# Reading a minibinder interface on a Xanthomonadaceae attachment protein

The target was an attachment protein from Xanthomonadaceae, possibly just one domain of it. Its binding site took in exposed strands, neighbouring helices and the loops around them.

Target sequence: MTSLPTDALVVIADGEGARLFRNRGKGGAVSLHQVDLLELMNMNDDGPAGSMPGESSGRQIDEATFAKQLAKGLNDSALKQQYTHVVLVADPVTLGRMRPLLHKETTQRIVAEIGKDLTNSRLEAIEQVLAAA

The starting design was an 84-residue minibinder: GIEEVSFEELERGEVPEELSRLLSREEIRRIVEAIRRKVARQPIDPSVMQVFLFVRGRIVSIRLLLRDEEGLLQFRRFIVDPSQ

Co-folded model of the target and the binder:
């Protein structure tokens, strides 16, 4: 992308977690400020239960549920016109799980998809990735 | 349902009645240990870590709202089987 728009929503995620920011930088600068996570998280989701087979299949189901949660949050917010531009930054598996679940109103607002898991990165490193993209 | 508890209360085993009906004291200790392992490589301020537990039979979904060393809020979720 040529530059990150001011007020762009920035989603940093993997299968286990998420961080949300708005870009407050002007004139093409990147300066991320955190936004509230709770409205995008479904606290009553139907993750794995009971005697589910193996830890790895329970994890895969839980991660797929989380990706659905993120996609739903982005779709609902796009339909309410709560953001104009979004950058999705997530590992390729999470991006792949989200993509078929995104409403056209969300996909029309995507300015970039970056296939990296930056959820544990320092803010400066995330800003550098976004500035170089 | 989801049961919210502070991490400090969970560490002491001082949990809501709903959780005490669903989880033994030993299972609660194992959940605490799992949370500690999940966050071990991050400097975490426990006074602002909120823990949400969703008990589904033997599986517990753990959701954390926590602040990292930069003071930035993060959401984490993972599952455990505290009976093992």
């Amino acid at each position: 992308m040529t530059s990150l728009p001011t007020d762009a929503l920035v989603v940093i995620a993997d299968g286990e977690g998420a961080r949300l920011f708005r870009n407050r930088g002007k004139g093409g600068a990147v300066s991320l400020h955190q936004v509230d996570l709770l409205e995008l998280m479904n606290m009553n989701d139907d993750g794995p239960a009971g005697s589910m087979p193996g830890e790895s299949s329970g994890r895969q189901i839980d991660e797929a549920t989380f990706a659905k949660q993120l996609a739903k949050g982005l779709n609902d917010s796009a339909l309410k016109q709560q953001y104009t531009h979004v950058v999705l930054v997530a590992d390729p598996v999470t991006l792949g799980r989200m993509r078929p679940l995104l409403h056209k109103e969300t996909t029309q607002r995507i300015v970039a998809e970056i296939g990296k898991d930056l959820t544990n990165s320092r803010l400066e490193a995330i800003e550098q990735v976004l500035a170089a993209a | 349902g989801i049961e919210e508890v502070s991490f400090e209360e969970l560490e002491r085993g001082e949990v809501p009645e709903e959780l005490s009906r669903l989880l033994s004291r030993e299972e609660i200790r194992r959940i605490v240990e799992a949370i500690r392992r999940k966050v071990a490589r991050q400097p975490i301020d426990p006074s602002v870590m909120q823990v949400f537990l969703f008990v589904r039979g033997r599986i517990v979904s753990i959701r954390l709202l926590l602040r990292d060393e930069e003071g930035l809020l993060q959401f984490r979720r993972f599952i455990v089987d505290p009976s093992q």

All structures and binding changes here were predicted by computation, not observed in experiments. Each mutant was built from, and compared with, the best design so far, called the template. Substitutions always refer to the binder.

## 1. E3P/R63P

E3, on strand 1, had no steady target contact, while R63, on strand 3, hydrogen-bonded to the backbone of target N42 and M43. With both changed to proline, the predicted outcome was a decline in binding. No reliable pose emerged. Proline lacks a backbone NH, so either substitution could have disrupted a strand.

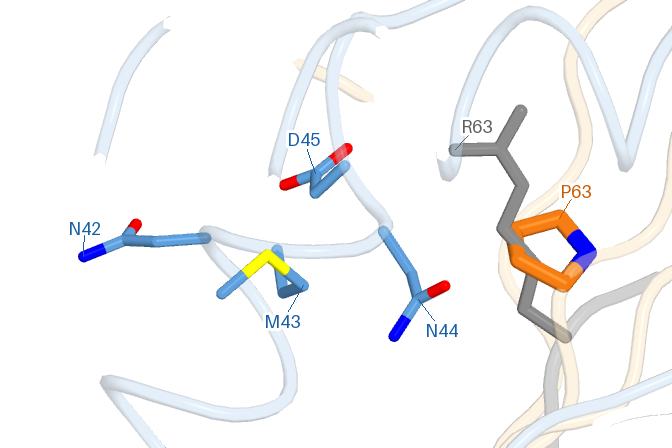
R63P near target N42, M43, N44 and D45, with the old side chain gray, the new one orange and the target's residues blue. Throughout, dashed lines are the polar contacts of just the one model drawn; the text goes by what most predictions agree on, which may be fewer bonds.

## 2. R67F

R67 sat on strand 3 without consistently touching the target. The computed verdict on R67F was a probable severe impairment. The model could not place the mutant with confidence, and no lost R67 contact explained why.

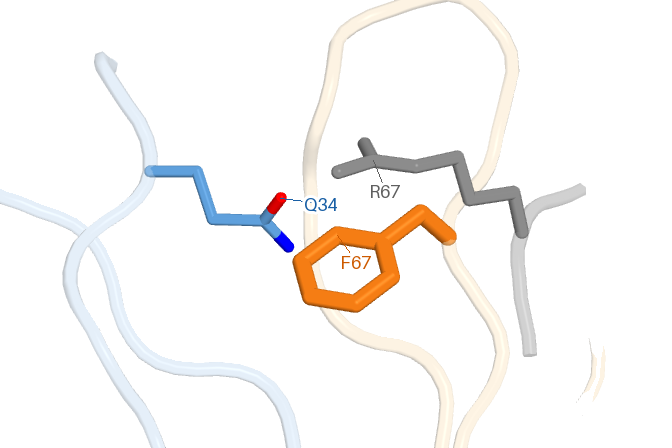
R67F overlaid on the template's pose, near target Q34.

## 3. R63N

This substitution shortened the side chain that reached the backbone of target N42 and M43. Introduced into this binder, R63N was a predicted setback. Its pose was uncertain. Asparagine can donate hydrogen bonds, but in this template it may have been too short to replace arginine's.

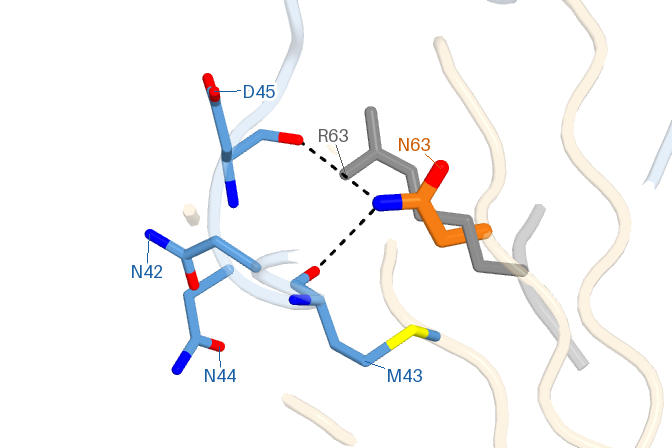
R63N beside target N42, M43, N44 and D45.

## 4. R56I/F78T

R56, on strand 2, formed a salt bridge with target D46 and a hydrogen bond to the G47 backbone. F78, on strand 4, only grazed target E16 and D62. The model suggested that R56I/F78T left affinity far lower than before, and it found no dependable pose. Isoleucine offers no charge to that acidic loop, a plausible cause, though F78T may have contributed.

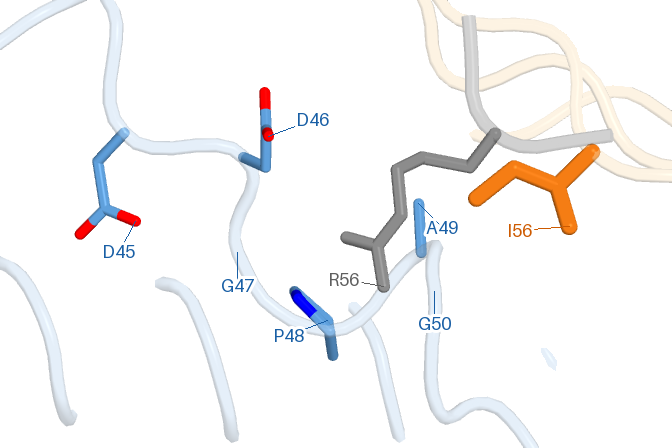
R56I beside the target loop from D45 to G50.

## 5. R63I/L72F

R63 held the target's N42 and M43 backbone, and L72, on strand 4, rested against target Q34 and L123. Carrying R63I/L72F, the mutant was predicted to bind more weakly than the template. Its placement was unresolved. Lost hydrogen bonding at 63 or crowding by the ring at 72 could have been responsible.

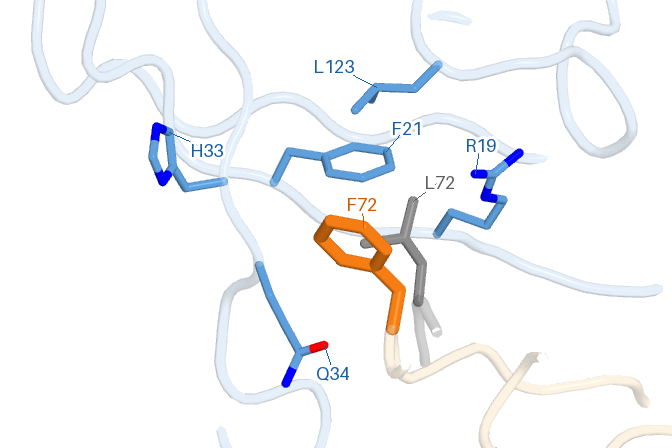
L72F among target R19, F21, Q34 and L123.

## 6. F75R

F75, on strand 4, paired its backbone with target A18 and set its ring against M41, M43 and F66. For F75R, the predicted direction of binding was sharply downward. No convincing pose remained, probably because burying a charge in this hydrophobic patch is costly.

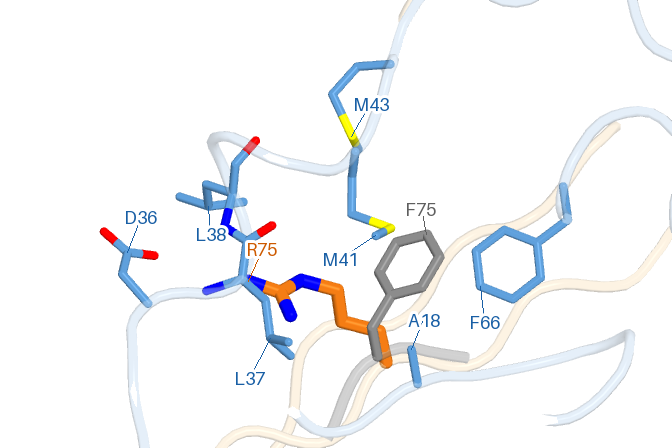
F75R overlaid on the template's pose, near target A18, L37, M41, M43 and F66.

## 7. I79L

I79, on strand 4, lay against target P48, G58 and D62. With leucine there, the computed outcome was a steep decline, and the pose became unreliable. The two residues are isomers, so shape may have mattered: isoleucine branches closer to the backbone and generally suits strands better.

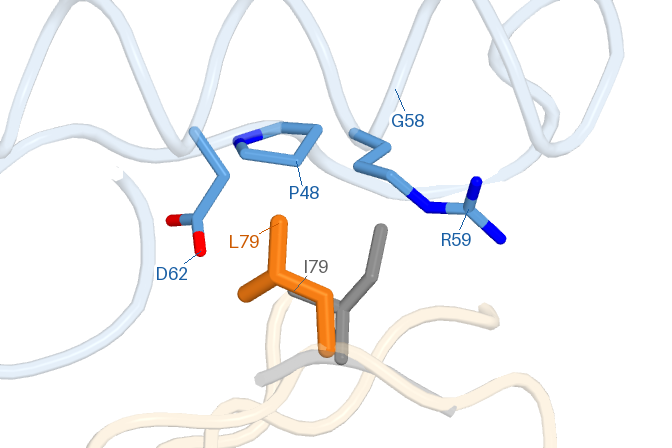
I79L overlaid on the template's pose, near target P48, G58, R59 and D62.

## 8. F54S/L65T

F54, on strand 2, brushed target N44 and D45, and L65, on strand 3, had no regular target partner. The prediction for F54S/L65T was a probable impairment. The complex was not modelled confidently. Little direct contact was at stake, so two smaller, polar side chains may instead have weakened the binder's own packing.

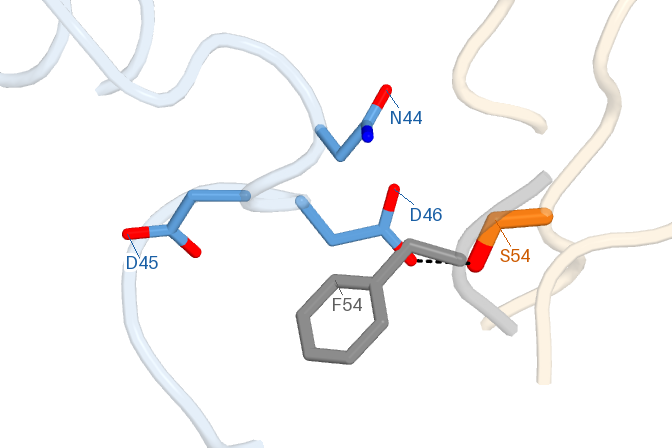
F54S near target N44, D45 and D46.

## 9. E70V/F75V

E70, in a loop, lay against target R122, salt-bridged to it and hydrogen-bonded to the L123 backbone. F75 covered target M41, M43 and F66. Introduced together, the valines were a major predicted setback, with no trustworthy pose. Valine cannot make E70's polar contacts and may have underfilled the patch at 75, but the two effects could not be separated.

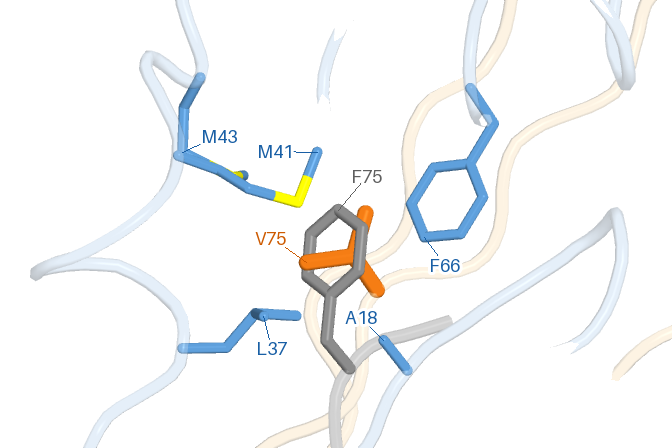
F75V facing target A18, L37, M41, M43 and F66.

## 10. F54I/R77F

F54 only skimmed target N44 and D45. R77, on strand 4, paired its backbone with target E16, touched E16 and F66, salt-bridged to D62 and hydrogen-bonded to Q69. The model suggested that F54I/R77F left affinity higher than before, and this mutant became the template.

I54 now leaned on target D46. F77 kept the backbone pairing and lay across target D62, T65, F66 and Q69. Elsewhere, binder E70 gained a salt bridge with R19, and binder F75 lost contact with F66. A ring covering the helix face may have outweighed arginine's polar bonds, although neither substitution was tested alone.

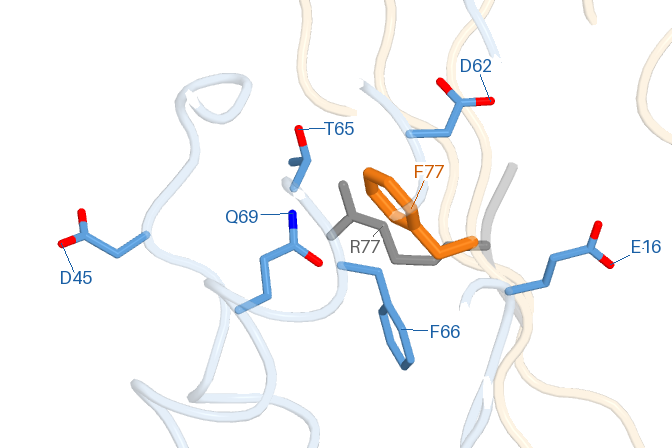
R77F among target E16, D62, T65, F66 and Q69.

## 11. R63Q/L73Q

In this template, R63 rested on target M43. L73, on strand 4, made a backbone hydrogen bond to target Q34 and touched L37. Carrying R63Q/L73Q, the mutant was expected to be a much weaker binder. Its pose could not be established. Glutamine may have been too polar beside L37, though the change at 63 could also have mattered.

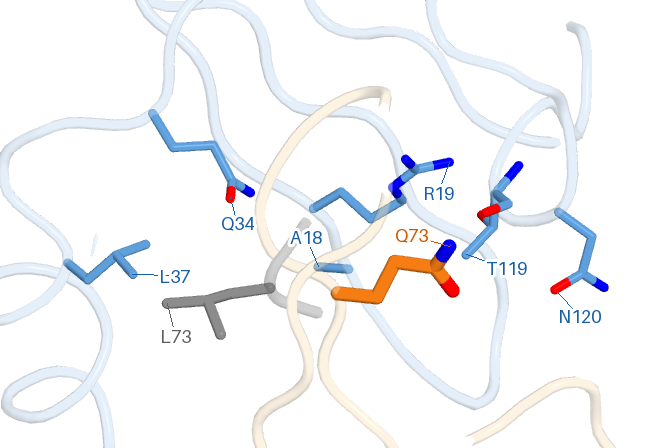
L73Q overlaid on the template's pose, near target R19, Q34 and L37.

## 12. R63N/F75I/P82L

R63 touched target M43, F75 paired with A18 and contacted M41, and P82 sat in a loop with no steady target contact. For R63N/F75I/P82L, the predicted direction of binding was upward, and all three were carried forward.

N63 kept the M43 contact and added a hydrogen bond to target Q69. I75 retained the backbone pairing and nestled against L37 and M41, while L82 found no partner. Binder I2, F52 and I59 picked up target M43, L38 and P48, respectively, and binder F77 lost Q69.

R63N alone had fared worse in mutant 3, so its value apparently depended on its surroundings. Perhaps the new residues at 75 and 77 made room for it to reach Q69.

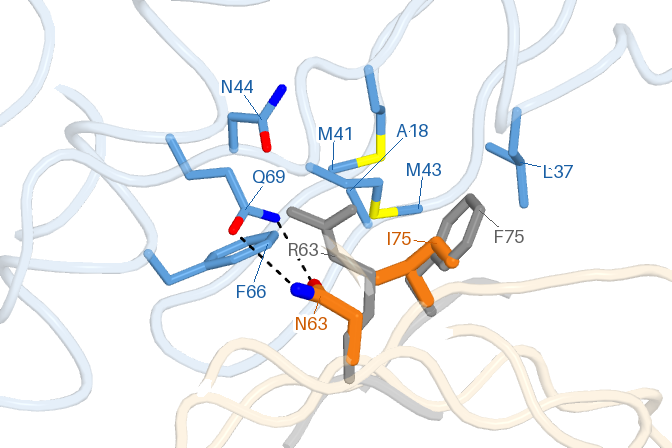
F75I and R63N near target L37, M41, M43, F66 and Q69.

## 13. K38L/D68Y/E70F

K38 on helix 3, D68 on strand 3 and E70 in the following loop formed salt bridges with target E16, R19 and R122, respectively. With K38L/D68Y/E70F, the predicted outcome was a large decline. No credible pose was found. Removing these complementary charges was the likely cause, though their individual shares were unknown.

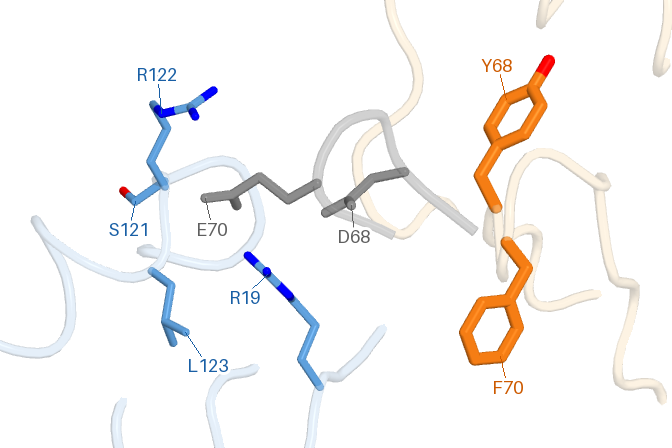
E70F and D68Y overlaid on the template's pose, near target R19, S121, R122 and L123.

## 14. I2H/R56H/I75Y

I2, in a loop, touched target M43. R56 now salt-bridged to target D45, bonded to its backbone and lay along D46 and G47. I75 paired with target A18 and contacted L37 and M41. The computed verdict on I2H/R56H/I75Y was a probable impairment.

H2 merely grazed target N42, and H56 touched D45 and G47 without arginine's polar bonds. Y75 kept A18 and M41, exchanging L37 for F66 and a hydrogen bond to Q69. Binder F77 regained Q69, but binder P43 lost N120, N63 lost M43, and R76 lost its salt bridge with D14. The new contacts apparently did not repay these losses.

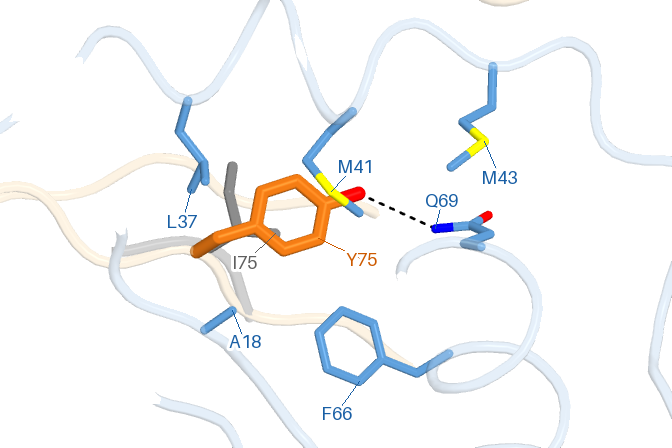
I75Y among target A18, L37, M41, M43, F66 and Q69.

## 15. D68E

D68 formed a salt bridge with target R19. Introduced into this binder, the slightly longer glutamate was a large predicted setback. The binder adopted a different pose, in which E68 had no steady target contact. Since the charge was unchanged, the geometry of the acid probably mattered.

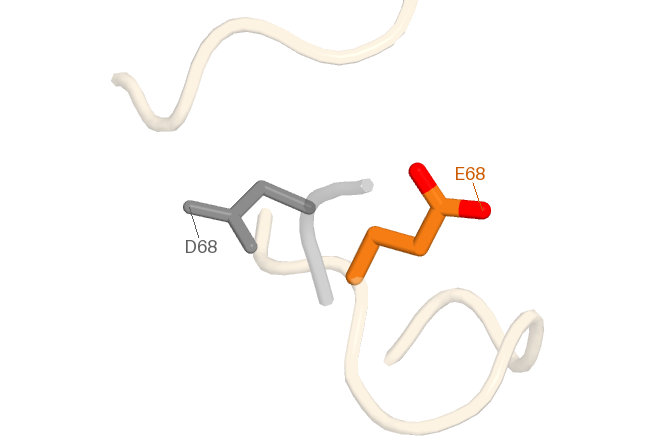
D68E, with the old binder overlaid on the new pose.

## 16. N63M

N63 touched target M43 and hydrogen-bonded to Q69. The model suggested that N63M left affinity far lower than before. M63 kept M43 but lost the hydrogen bond, and binder R76 lost its contacts with target D14, G17 and T119. The bond to Q69 may have helped seat the whole sheet.

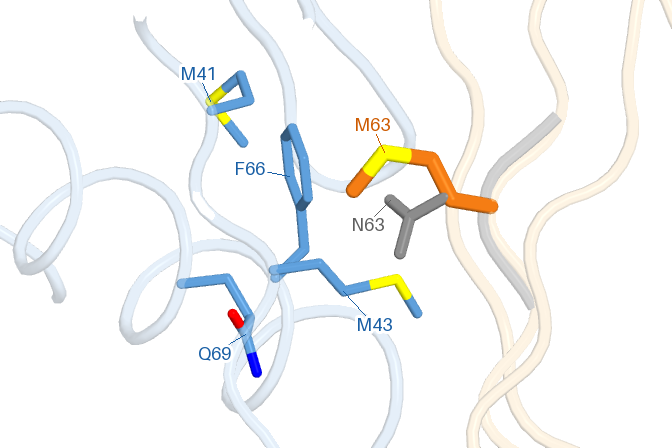
N63M near target M41, M43, F66 and Q69.

## 17. S61N

S61, on strand 3, had no consistent target contact. Carrying S61N, the mutant was predicted to bind more strongly than the template, and replaced it. N61 lightly touched target G47, P48 and T65, while binder I59 and I79 lost P48. These small shifts did not clearly explain the gain.

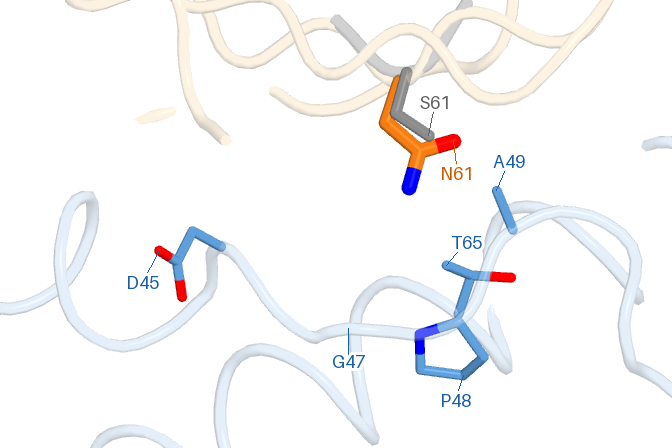
S61N near target D45, G47, P48, A49 and T65.

## What the predictions favored

The best design was mutant 17, carrying F54I/S61N/R63N/F75I/R77F/P82L. It had a confidently modelled interface and was predicted to bind far better than the start.

Final sequence: GIEEVSFEELERGEVPEELSRLLSREEIRRIVEAIRRKVARQPIDPSVMQVFLIVRGRIVNINLLLRDEEGLLQIRFFIVDLSQ

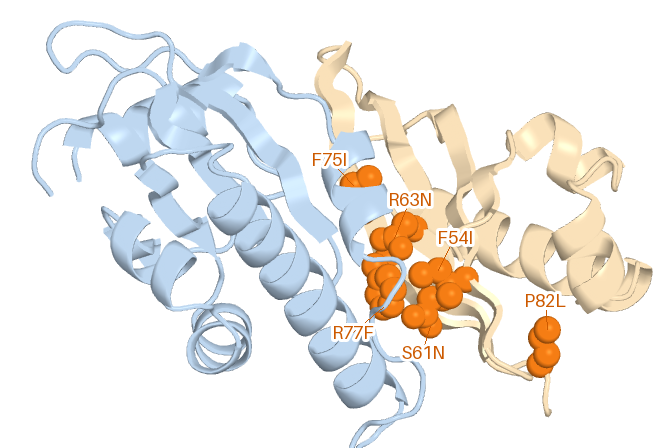
The final complex, with the target pale blue, the binder pale orange and side chains that differ from the start as orange spheres.

Binder strand 4 carried the interface, with backbone hydrogen bonds from positions 73, 75 and 77 to target Q34, A18 and E16. The predictions favored hydrophobic side chains along it: leucine at 72 against Q34 and L123, isoleucine at 75 against L37 and M41, phenylalanine at 77 over D62, T65 and F66, and isoleucine at 79 against D62 and T65.

Around that strand, the favored design kept binder K38, D68, E70 and R76 opposite target E16, R19, R122 and D14, and binder R56 at the D45 backbone. It had asparagine at 61 and at 63, where the bond to target Q69 appeared only alongside other substitutions.

The predictions argued against a charge at 75, methionine at 63, phenylalanine at 67 and stripping away the salt bridges together. Even the conservative I79L and D68E were strongly disfavored, suggesting that this target needs the right side-chain shape as well as the right chemistry.